The surface this binder covers is a mixed one: a partly hydrophobic helical patch, a neighboring strand edge, and loops bearing glycines and acidic side chains. It belongs to an HPr domain-containing protein from Candidatus Pacearchaeota.

Target sequence: MSNNFYERTVTINDPEGIHERPSGAIALLAREYLGRVELDYEGMTVNAKNDMFVQSLGGLYEHSITVRVSPEHDKAQKTLDKLTELISSEEMTSSSTLLLTANQVLRSN

Starting binder, a 94-residue helical miniprotein: MSFNDFEDFLDDLDEEDIELLRKVFKRYLKQAKNPQAVRIFIRFFKRFSRYLEKLFPSDEVKELFEKVEKYKDDPEKQHKKFVELLDLLYEKLQ

Backbone model:
């Protein structure tokens, strides 16, 4: 990892992939962090706070995606944890799953 | 995304964002034979169609998109129109 970046690679486990609803949820979580939040997928890096560009990645089921958060800060690790837990969820688009996943991530230390 | 969020979003695109869109369309050209990629692109275009219509005010774009949807059961014709649509969108971003 280069200076001032946290990153983690996860598998997209939702069979529908990263379409419009998960893209919105990802962007909402990314906006909680004041620093830079990026997604890197198949050689493309996008601002994760922009749900149009998150959706434009076209993240497919069972593919890997990397979440990158900068600069280093206590909240950066929590943001990384929340995003990777959401993206690896098997039912990102379920209203119950989105609410429960986001709530559980927000409650973690 | 709400209409208010969409309007605010339009004001935020810069030259780096436009270059990113060019790369996205080029990647979709490479994936044109993958039906899942086509479906994801169609969902993307439908969701952001009003924004994309401001960037690409073209009857040709609308016509090509309609043909891509029309040919969902004819993969060879759909692929041809999908590639034509992506080429046109990429040119319009120049």
């Amino acid at each position: 990892m280069s200076n001032n970046f946290y990153e983690r690679t996860v598998t997209i486990n939702d069979p529908e992939g990263i379409h419009e609803r998960p893209s919105g949820a990802i962007a909402l979580l990314a906006r909680e962090y004041l620093g830079r939040v990026e997604l890197d997928y198949e050689g493309m890096t996008v601002n994760a706070k922009n749900d149009m560009f998150v959706q434009s990645l076209g993240g497919l089921y069972e593919h890997s995606i990397t979440v990158r958060v900068s600069p280093e800060h206590d909240k950066a690790q929590k943001t990384l944890d929340k995003l990777t837990e959401l993206i690896s969820s098997e039912e990102m688009t379920s209203s119950s799953t989105l609410l429960l996943t986001a709530n559980q991530v927000l409650r973690s230390n | 995304m709400s209409f208010n969020d969409f309007e605010d979003f339009l004001d935020d695109l810069d030259e780096e964002d436009i270059e990113l869109l060019r790369k996205v369309f080029k990647r979709y050209l490479k994936q044109a034979k993958n039906p899942q990629a086509v479906r994801i692109f169609i969902r993307f275009f439908k969701r952001f169609s009003r924004y994309l219509e401001k960037l690409f005010p073209s009857d040709e774009v609308k016509e090509l998109f309609e043909k891509v949807e029309k040919y969902k059961d004819d993969p060879e014709k759909q692929h041809k129109k999908f590639v034509e649509l992506l080429d046109l969108l990429y040119e319009k971003l120049q």

The binder's second helix lies along the target's Glu42, Met44, Val46 and Phe53, while its third crosses the target's Met52, Gln55, Ser56 and Leu60. Nothing here has been made or measured, so every structure and outcome is a prediction. Each mutant carries one or more swaps in the binder and is compared with the baseline, the best design so far.

The first mutant, K23R+F44Y, is predicted to bind the target more loosely. In the baseline, the binder's Lys23 rests against the target's Met44, and its Phe44 nestles among the target's Met52, Gln55 and Ser56. The mutant cannot be placed reliably on the target, and this pair alone does not show which swap is responsible.

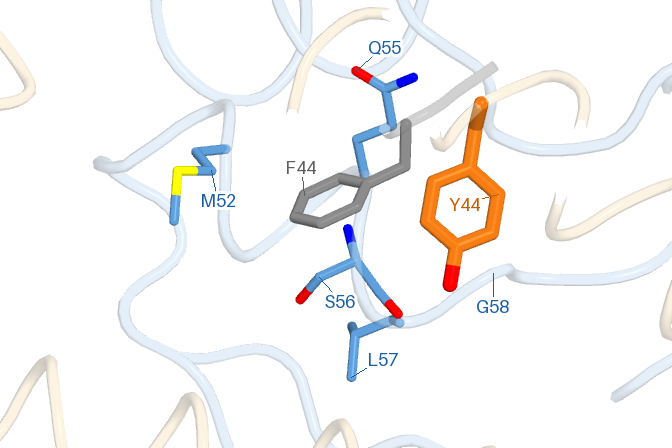
F44Y, with the mutant laid onto the earlier pose, shows the old side chain in gray, the new one in orange, and the target's Met52, Gln55 and Ser56 in blue. In every panel, a dashed line is a polar contact in that particular model; a bond that most other predictions lack is treated as absent in the text.

When F44Y is modeled alone, the complex is destabilized, again with no dependable pose. Tyrosine adds only a hydroxyl to the binder's Phe44. The likely inference is that the ring fits snugly against the target's helix, with little room or no partner for a polar tip.

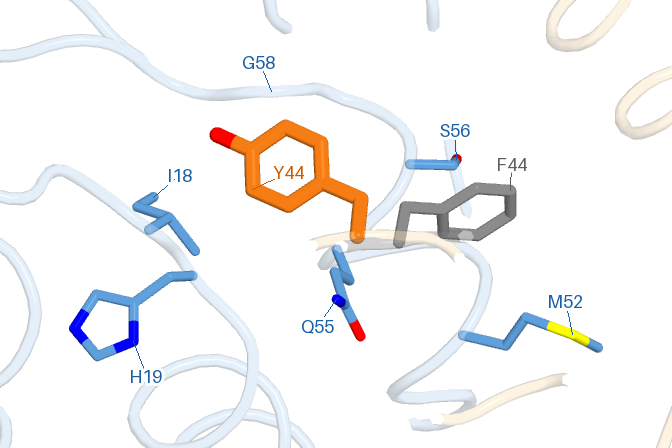
F44Y is shown near the target's His19, Met52, Gln55 and Ser56.

With R47L, the binder is expected to hold the target less firmly. Its Arg47, on the third helix, forms a salt bridge with the target's Asp51 and hydrogen bonds with the target's Gln55 and Glu20 backbone. Leucine can supply neither charge nor side-chain hydrogen bonds, which probably explains why the pose becomes uncertain.

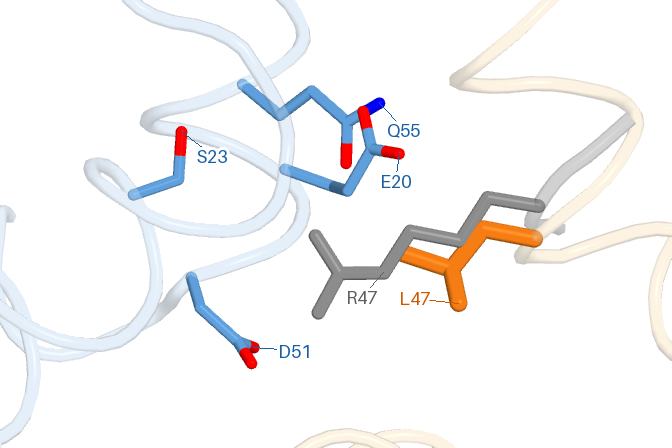
R47L is shown beside the target's Glu20, Asp51 and Gln55.

Q36K greatly improves predicted binding and becomes the baseline. Early in the third helix, the binder's Gln36 leans on the target's Leu60, whereas lysine only grazes it. Elsewhere, the binder's Tyr28, Ala37 and Arg43 settle against the target's Ser56, Leu60 and His19, respectively. Positive charge may suit this partly acidic surface, but the lysine's own contacts do not explain the gain.

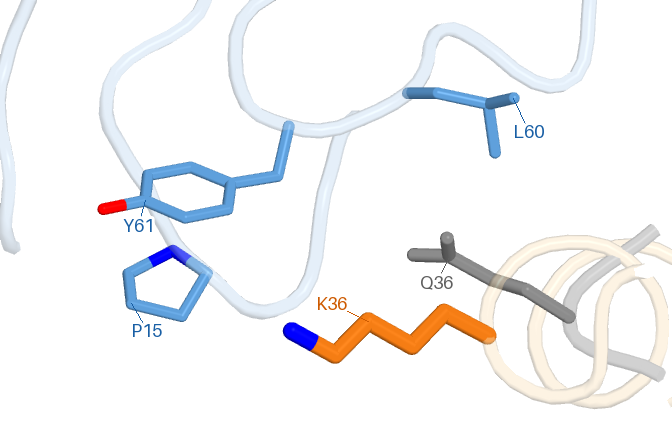
Q36K is shown with the target's Pro15, Leu60 and Tyr61.

R27Q+Y28S+F48V renders the binder far less potent at binding in the model. The binder's Arg27 and Tyr28 hydrogen-bond to the backbone of the target's Leu57 and Ser56, and its Phe48 covers the target's Met52 and Gln55. Afterward, glutamine keeps only a contact with the target's Met44, serine has no lasting partner, and valine scarcely reaches Met52. The binder's first helix gains contacts while its second loses others, suggesting that the shorter side chains together let it shift.

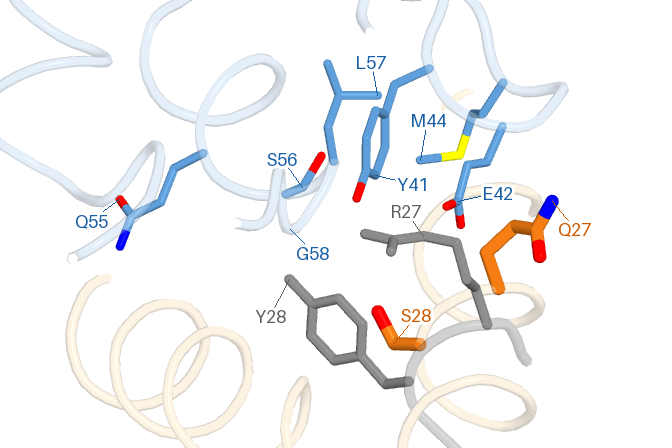
R27Q and Y28S are shown with the target's Tyr41, Met44, Ser56 and Leu57.

For Q31L+R39G, the prediction is much looser binding, with no trustworthy pose. The binder's Gln31 only brushes the target's Glu42 in this baseline, and its Arg39 has no regular partner, so lost contacts explain little. Leucine beside a carboxylate, or a flexible glycine within the third helix, could be costly.

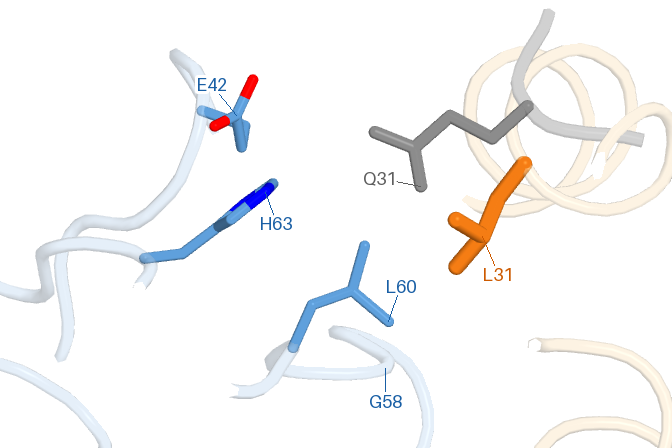
Q31L, laid onto the earlier pose, is shown with the target's Glu42, Leu60 and His63.

When D17F+N34I+D74N is modeled, the complex is strongly destabilized. The binder's Asp17 sits against the target's Phe53, its loop residue Asn34 skims the target's Leu60, and its Asp74 makes no steady contact. Hydrophobic replacements might seem to suit those two target residues, yet no convincing pose emerges, and the cause cannot be assigned to one swap.

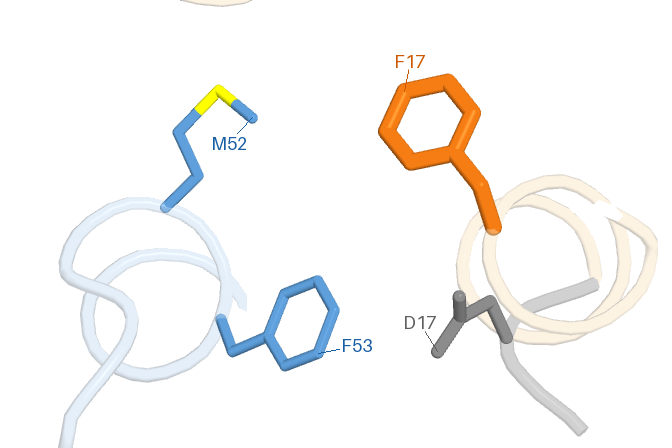
D17F is shown next to the target's Met52 and Phe53.

With L20Q+R27K+F41L, the computed hold on the target is far weaker, and the binder's placement is unresolved. In the baseline, its Leu20 meets the target's Val46 and Phe53, its Phe41 lightly touches the target's Gly58, and its Arg27 spans the target's Tyr41, Met44 and Leu57 backbone. Lysine keeps the charge but lacks arginine's flat hydrogen-bonding head, one possible cost among the three swaps.

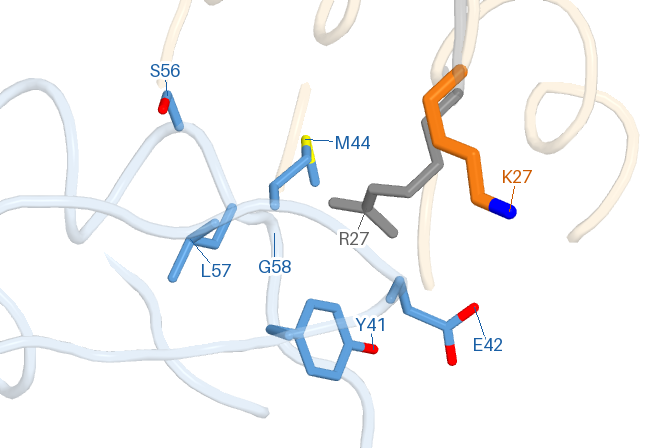
R27K, laid onto the earlier pose, is shown with the target's Tyr41, Glu42, Met44 and Leu57.

D5S+L20K weakens predicted binding. Neither aspartate nor serine at binder position 5 engages the target. At position 20, lysine retains leucine's contact with the target's Phe53 but trades Val46 for a hydrogen bond to the target's Thr45 backbone. Placing a charge beside hydrophobic residues may cost more than that bond returns, although the swap is not isolated.

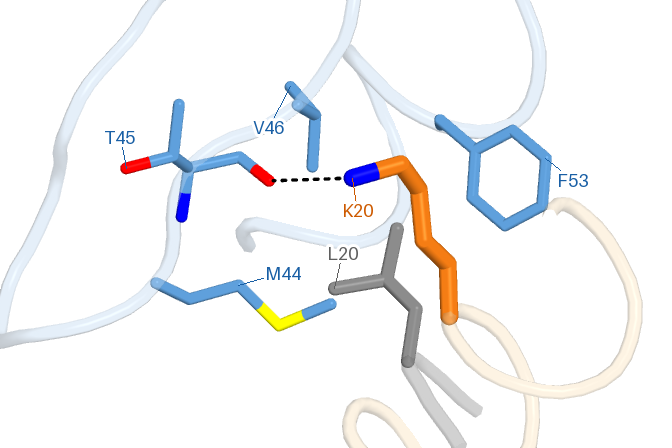
L20K is shown with the target's Met44, Thr45, Val46 and Phe53.

L13I+D17M+R39Q is predicted to render the binder much less potent at binding. Its loop residue Leu13 just reaches the target's Met52, its Asp17 adjoins the target's Phe53, and its Arg39 has no stable contact. The mutant yields no reliable pose. Both mutants that replace Asp17 have now fared badly, though each carries other swaps.

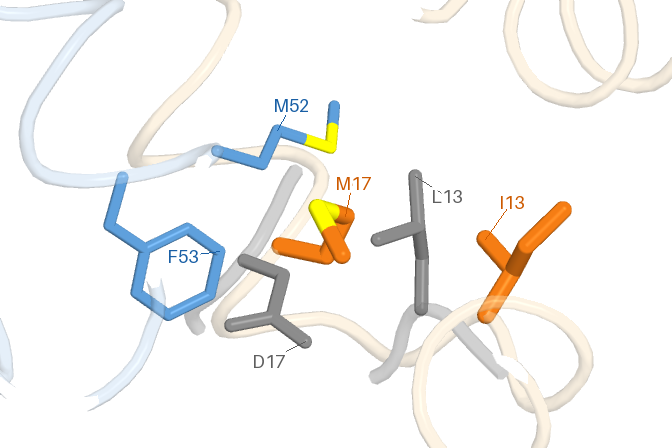
D17M and L13I are shown near the target's Met52 and Phe53.

In the case of L20K+Q31H+L93R, modeled binding is far looser. Lysine again replaces the binder's Leu20 beside the target's Val46 and Phe53, histidine replaces its Gln31 near the target's Glu42, and its Leu93, on the last helix, has no target partner. The earlier L20K mutant kept a pose and this one does not, so the accompanying swaps probably matter.

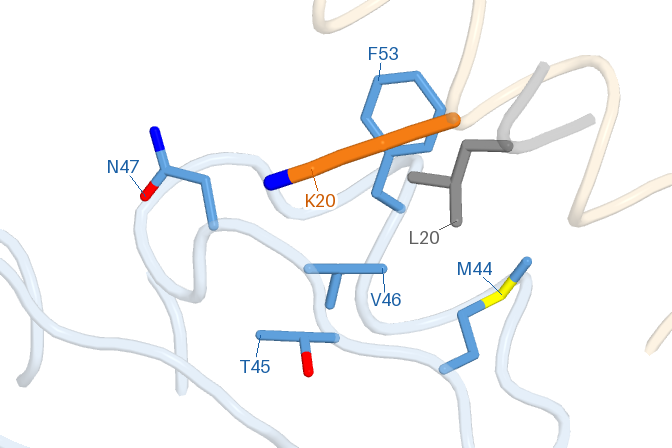
L20K is shown among the target's Met44, Thr45, Val46, Asn47 and Phe53.

When L21K+F44V+Y51F is modeled, the complex loses a great deal of stability and has no clear arrangement. The binder's Leu21 lies on the target's Phe53, while its Phe44 and Tyr51 both touch the target's Met52. Adding a charge to this hydrophobic patch while shrinking a central ring plausibly spoils the fit.

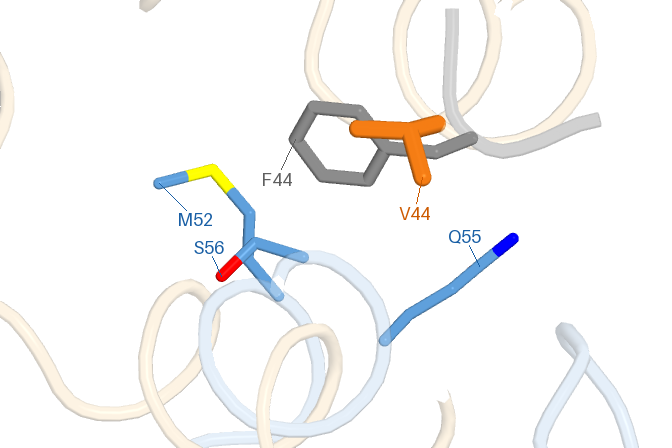
F44V, laid onto the earlier pose, is shown with the target's Met52, Gln55 and Ser56.

With L21M+I40V+F48Y, the binder is predicted to grip far less firmly, and its pose is doubtful. Its Leu21 normally meets the target's Phe53, its Ile40 the target's Gly58 and Leu60, and its Phe48 the target's Met52 and Gln55. Each swap is conservative, so their joint cost suggests that shape matters here as well as hydrophobicity.

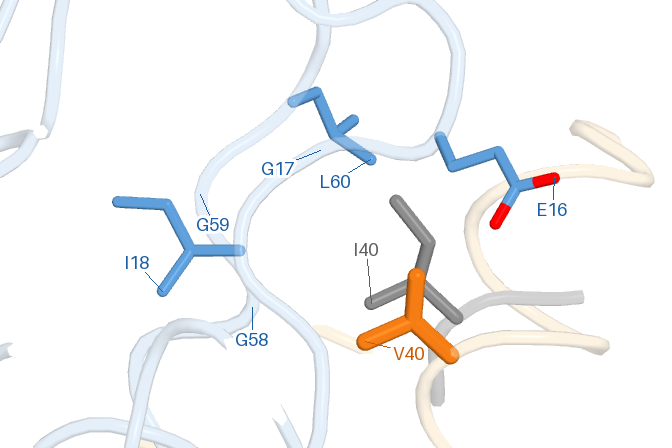
I40V is shown with the target's Gly17, Ile18, Gly58 and Leu60.

L20F+R39K+F44K sharply weakens computed binding, leaving no credible pose. The binder's Leu20 becomes bulkier beside the target's Val46 and Phe53, while its Arg39 has no steady contact to lose. Lysine at binder position 44 puts a charge where a ring lay against the target's Met52, a likely liability given that even tyrosine is unfavorable there.

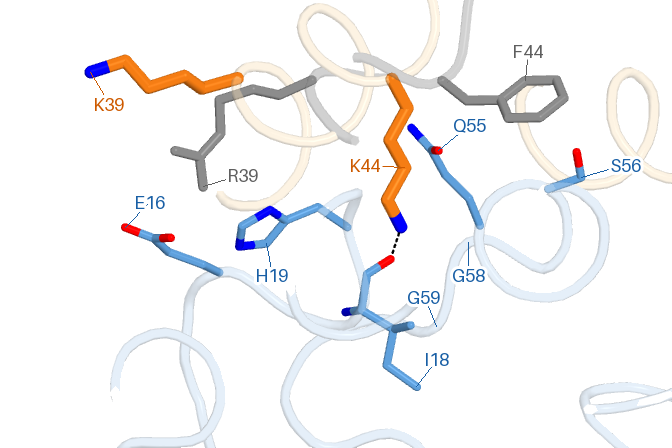
F44K and R39K are shown near the target's Glu16, His19, Gln55 and Ser56.

Y28K+F44Q+R47N renders the binder far less potent in the predictions, with its position on the target undetermined. It removes the binder's Tyr28 from the target's Ser56, its Phe44 from the target's helical patch, and its Arg47 from the target's Asp51 and Gln55. Asparagine is polar, but presumably too short, and it has no charge for a salt bridge.

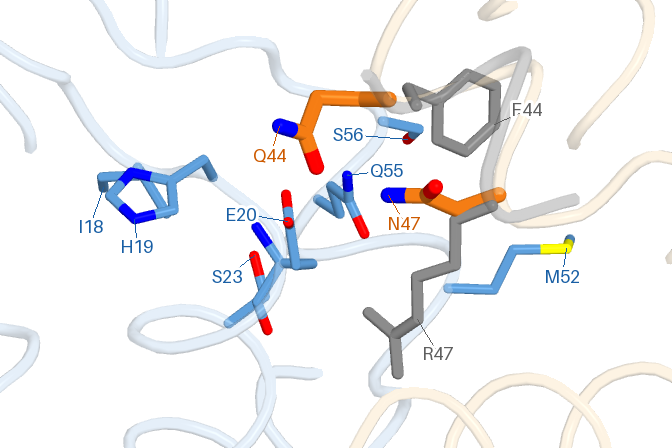
F44Q and R47N, laid onto the earlier pose, are shown with the target's Glu20, Met52, Gln55 and Ser56.

As for L20Q+I40M, this mutant is predicted to bind more tightly and becomes the baseline. Glutamine at binder position 20 gives up the target's Val46 but keeps Phe53. Methionine at position 40 preserves isoleucine's contacts with the target's Gly58 and Leu60 and extends to His19, while nearby contacts rearrange. Its flexible reach may suit these loops, but neither swap can take sole credit. L20Q also appeared in a much weaker mutant, so context matters.

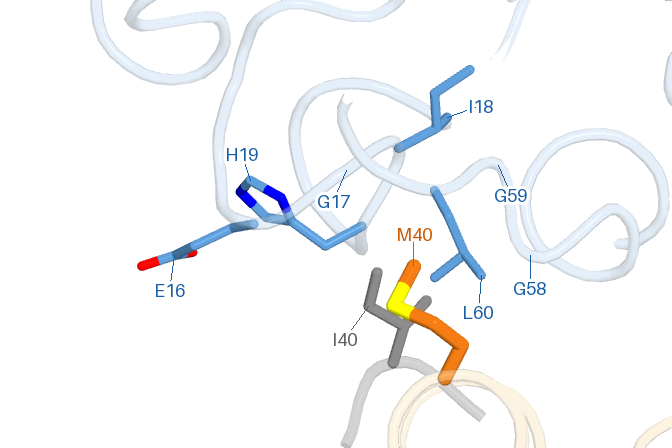
I40M is shown with the target's Gly17, Ile18, His19, Gly58 and Leu60.

When D5S+Q78E+K81A is modeled, the complex is stabilized, and these swaps join the baseline. The sites lie on the binder's first and last helices, and none holds a target contact before or after. The binder's Tyr28 regains close packing against the target's Ser56, while some other contacts fade. The contacts offer no clear explanation, and the effect is probably indirect.

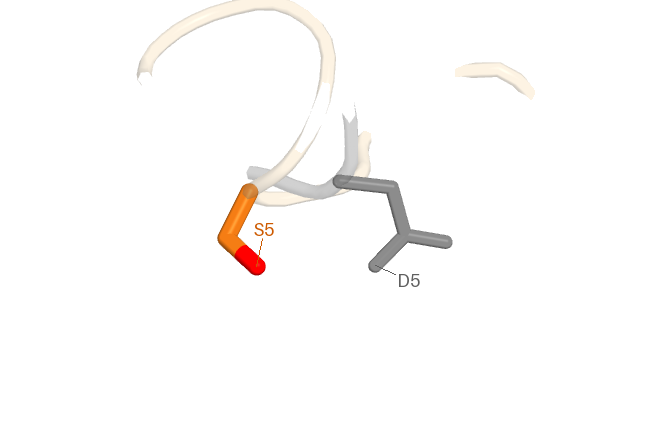
D5S is shown with no target residue close enough to be drawn.

With F9S+A37K, the binder is expected to hold the target about as firmly, so the baseline stays. Its Phe9 only grazes the target's Arg31, and serine loses that touch. Lysine at binder position 37 lies more fully against the target's Leu60 than alanine does and forms a salt bridge with the target's Glu42. The swaps may offset each other, or both may matter little.

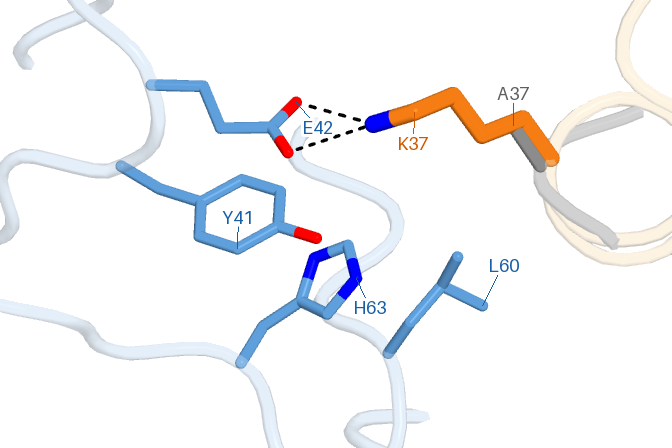
A37K is shown with the target's Tyr41, Glu42, Leu60 and His63.

L52A+D87K weakens modeled binding. Neither binder position has a lasting target contact in either form, yet the binder's Phe48 slips off the target's Gln55 and its Tyr51 off the target's Met52. The binder's Leu52 may help support that end of the third helix, though D87K cannot be excluded as the cause.

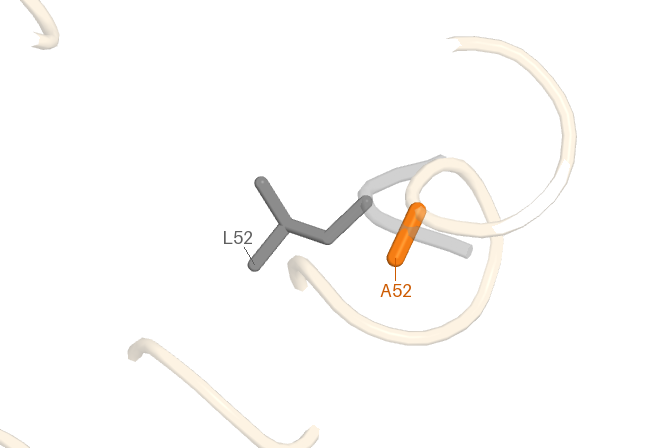
L52A is shown with no target residue near enough to be drawn.

The best design overall is therefore D5S+L20Q+Q36K+I40M+Q78E+K81A. It is predicted to bind far better than the starting binder, with a confidently modeled interface.

Final binder: MSFNSFEDFLDDLDEEDIEQLRKVFKRYLKQAKNPKAVRMFIRFFKRFSRYLEKLFPSDEVKELFEKVEKYKDDPEKEHKAFVELLDLLYEKLQ

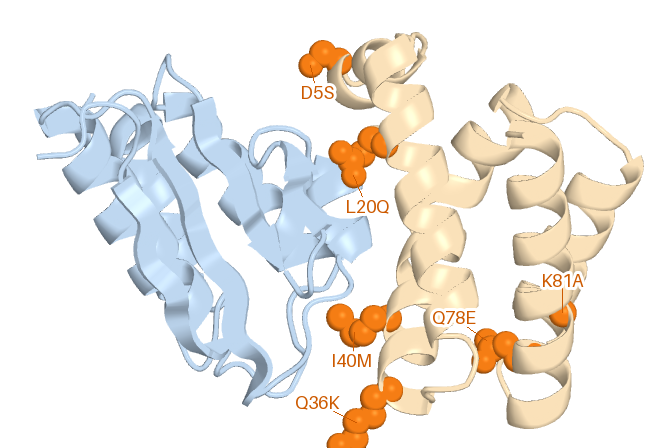
The whole final complex is shown with the target in pale blue, the binder in pale orange, and the side chains that differ from the start as orange spheres.

The predictions favor a hydrophobic center bordered by long polar side chains. On the binder, Phe44, Phe48 and Tyr51 cover the target's Met52, while Asp17, Gln20 and Leu21 surround the target's Phe53, and Val24 meets the target's Met44 and Ser56. Single swaps give the firmest guidance: phenylalanine over tyrosine at binder position 44, arginine over leucine at 47, facing the target's Asp51 and Gln55, and lysine over glutamine at 36, beside the target's Leu60.

The evidence at the rim comes from combined swaps and the final model. It favors a long, flexible hydrophobic side chain such as the binder's Met40 across the target's glycine-bearing loops, and hydrogen-bond donors such as its Gln20, Arg27 and Tyr28 for the target's backbone at Thr45, Leu57 and Ser56. The target's acidic residues are met by the binder's Arg27 and Gln31 at Glu42, and its Arg43 at Glu16 and Glu20.

The predictions argue against shrinking the central aromatics, adding charge or hydroxyls to the hydrophobic patch, and shortening Arg27 or Arg47. They also favor care with binder residues that never touch the target, since swaps there can move predicted binding in either direction.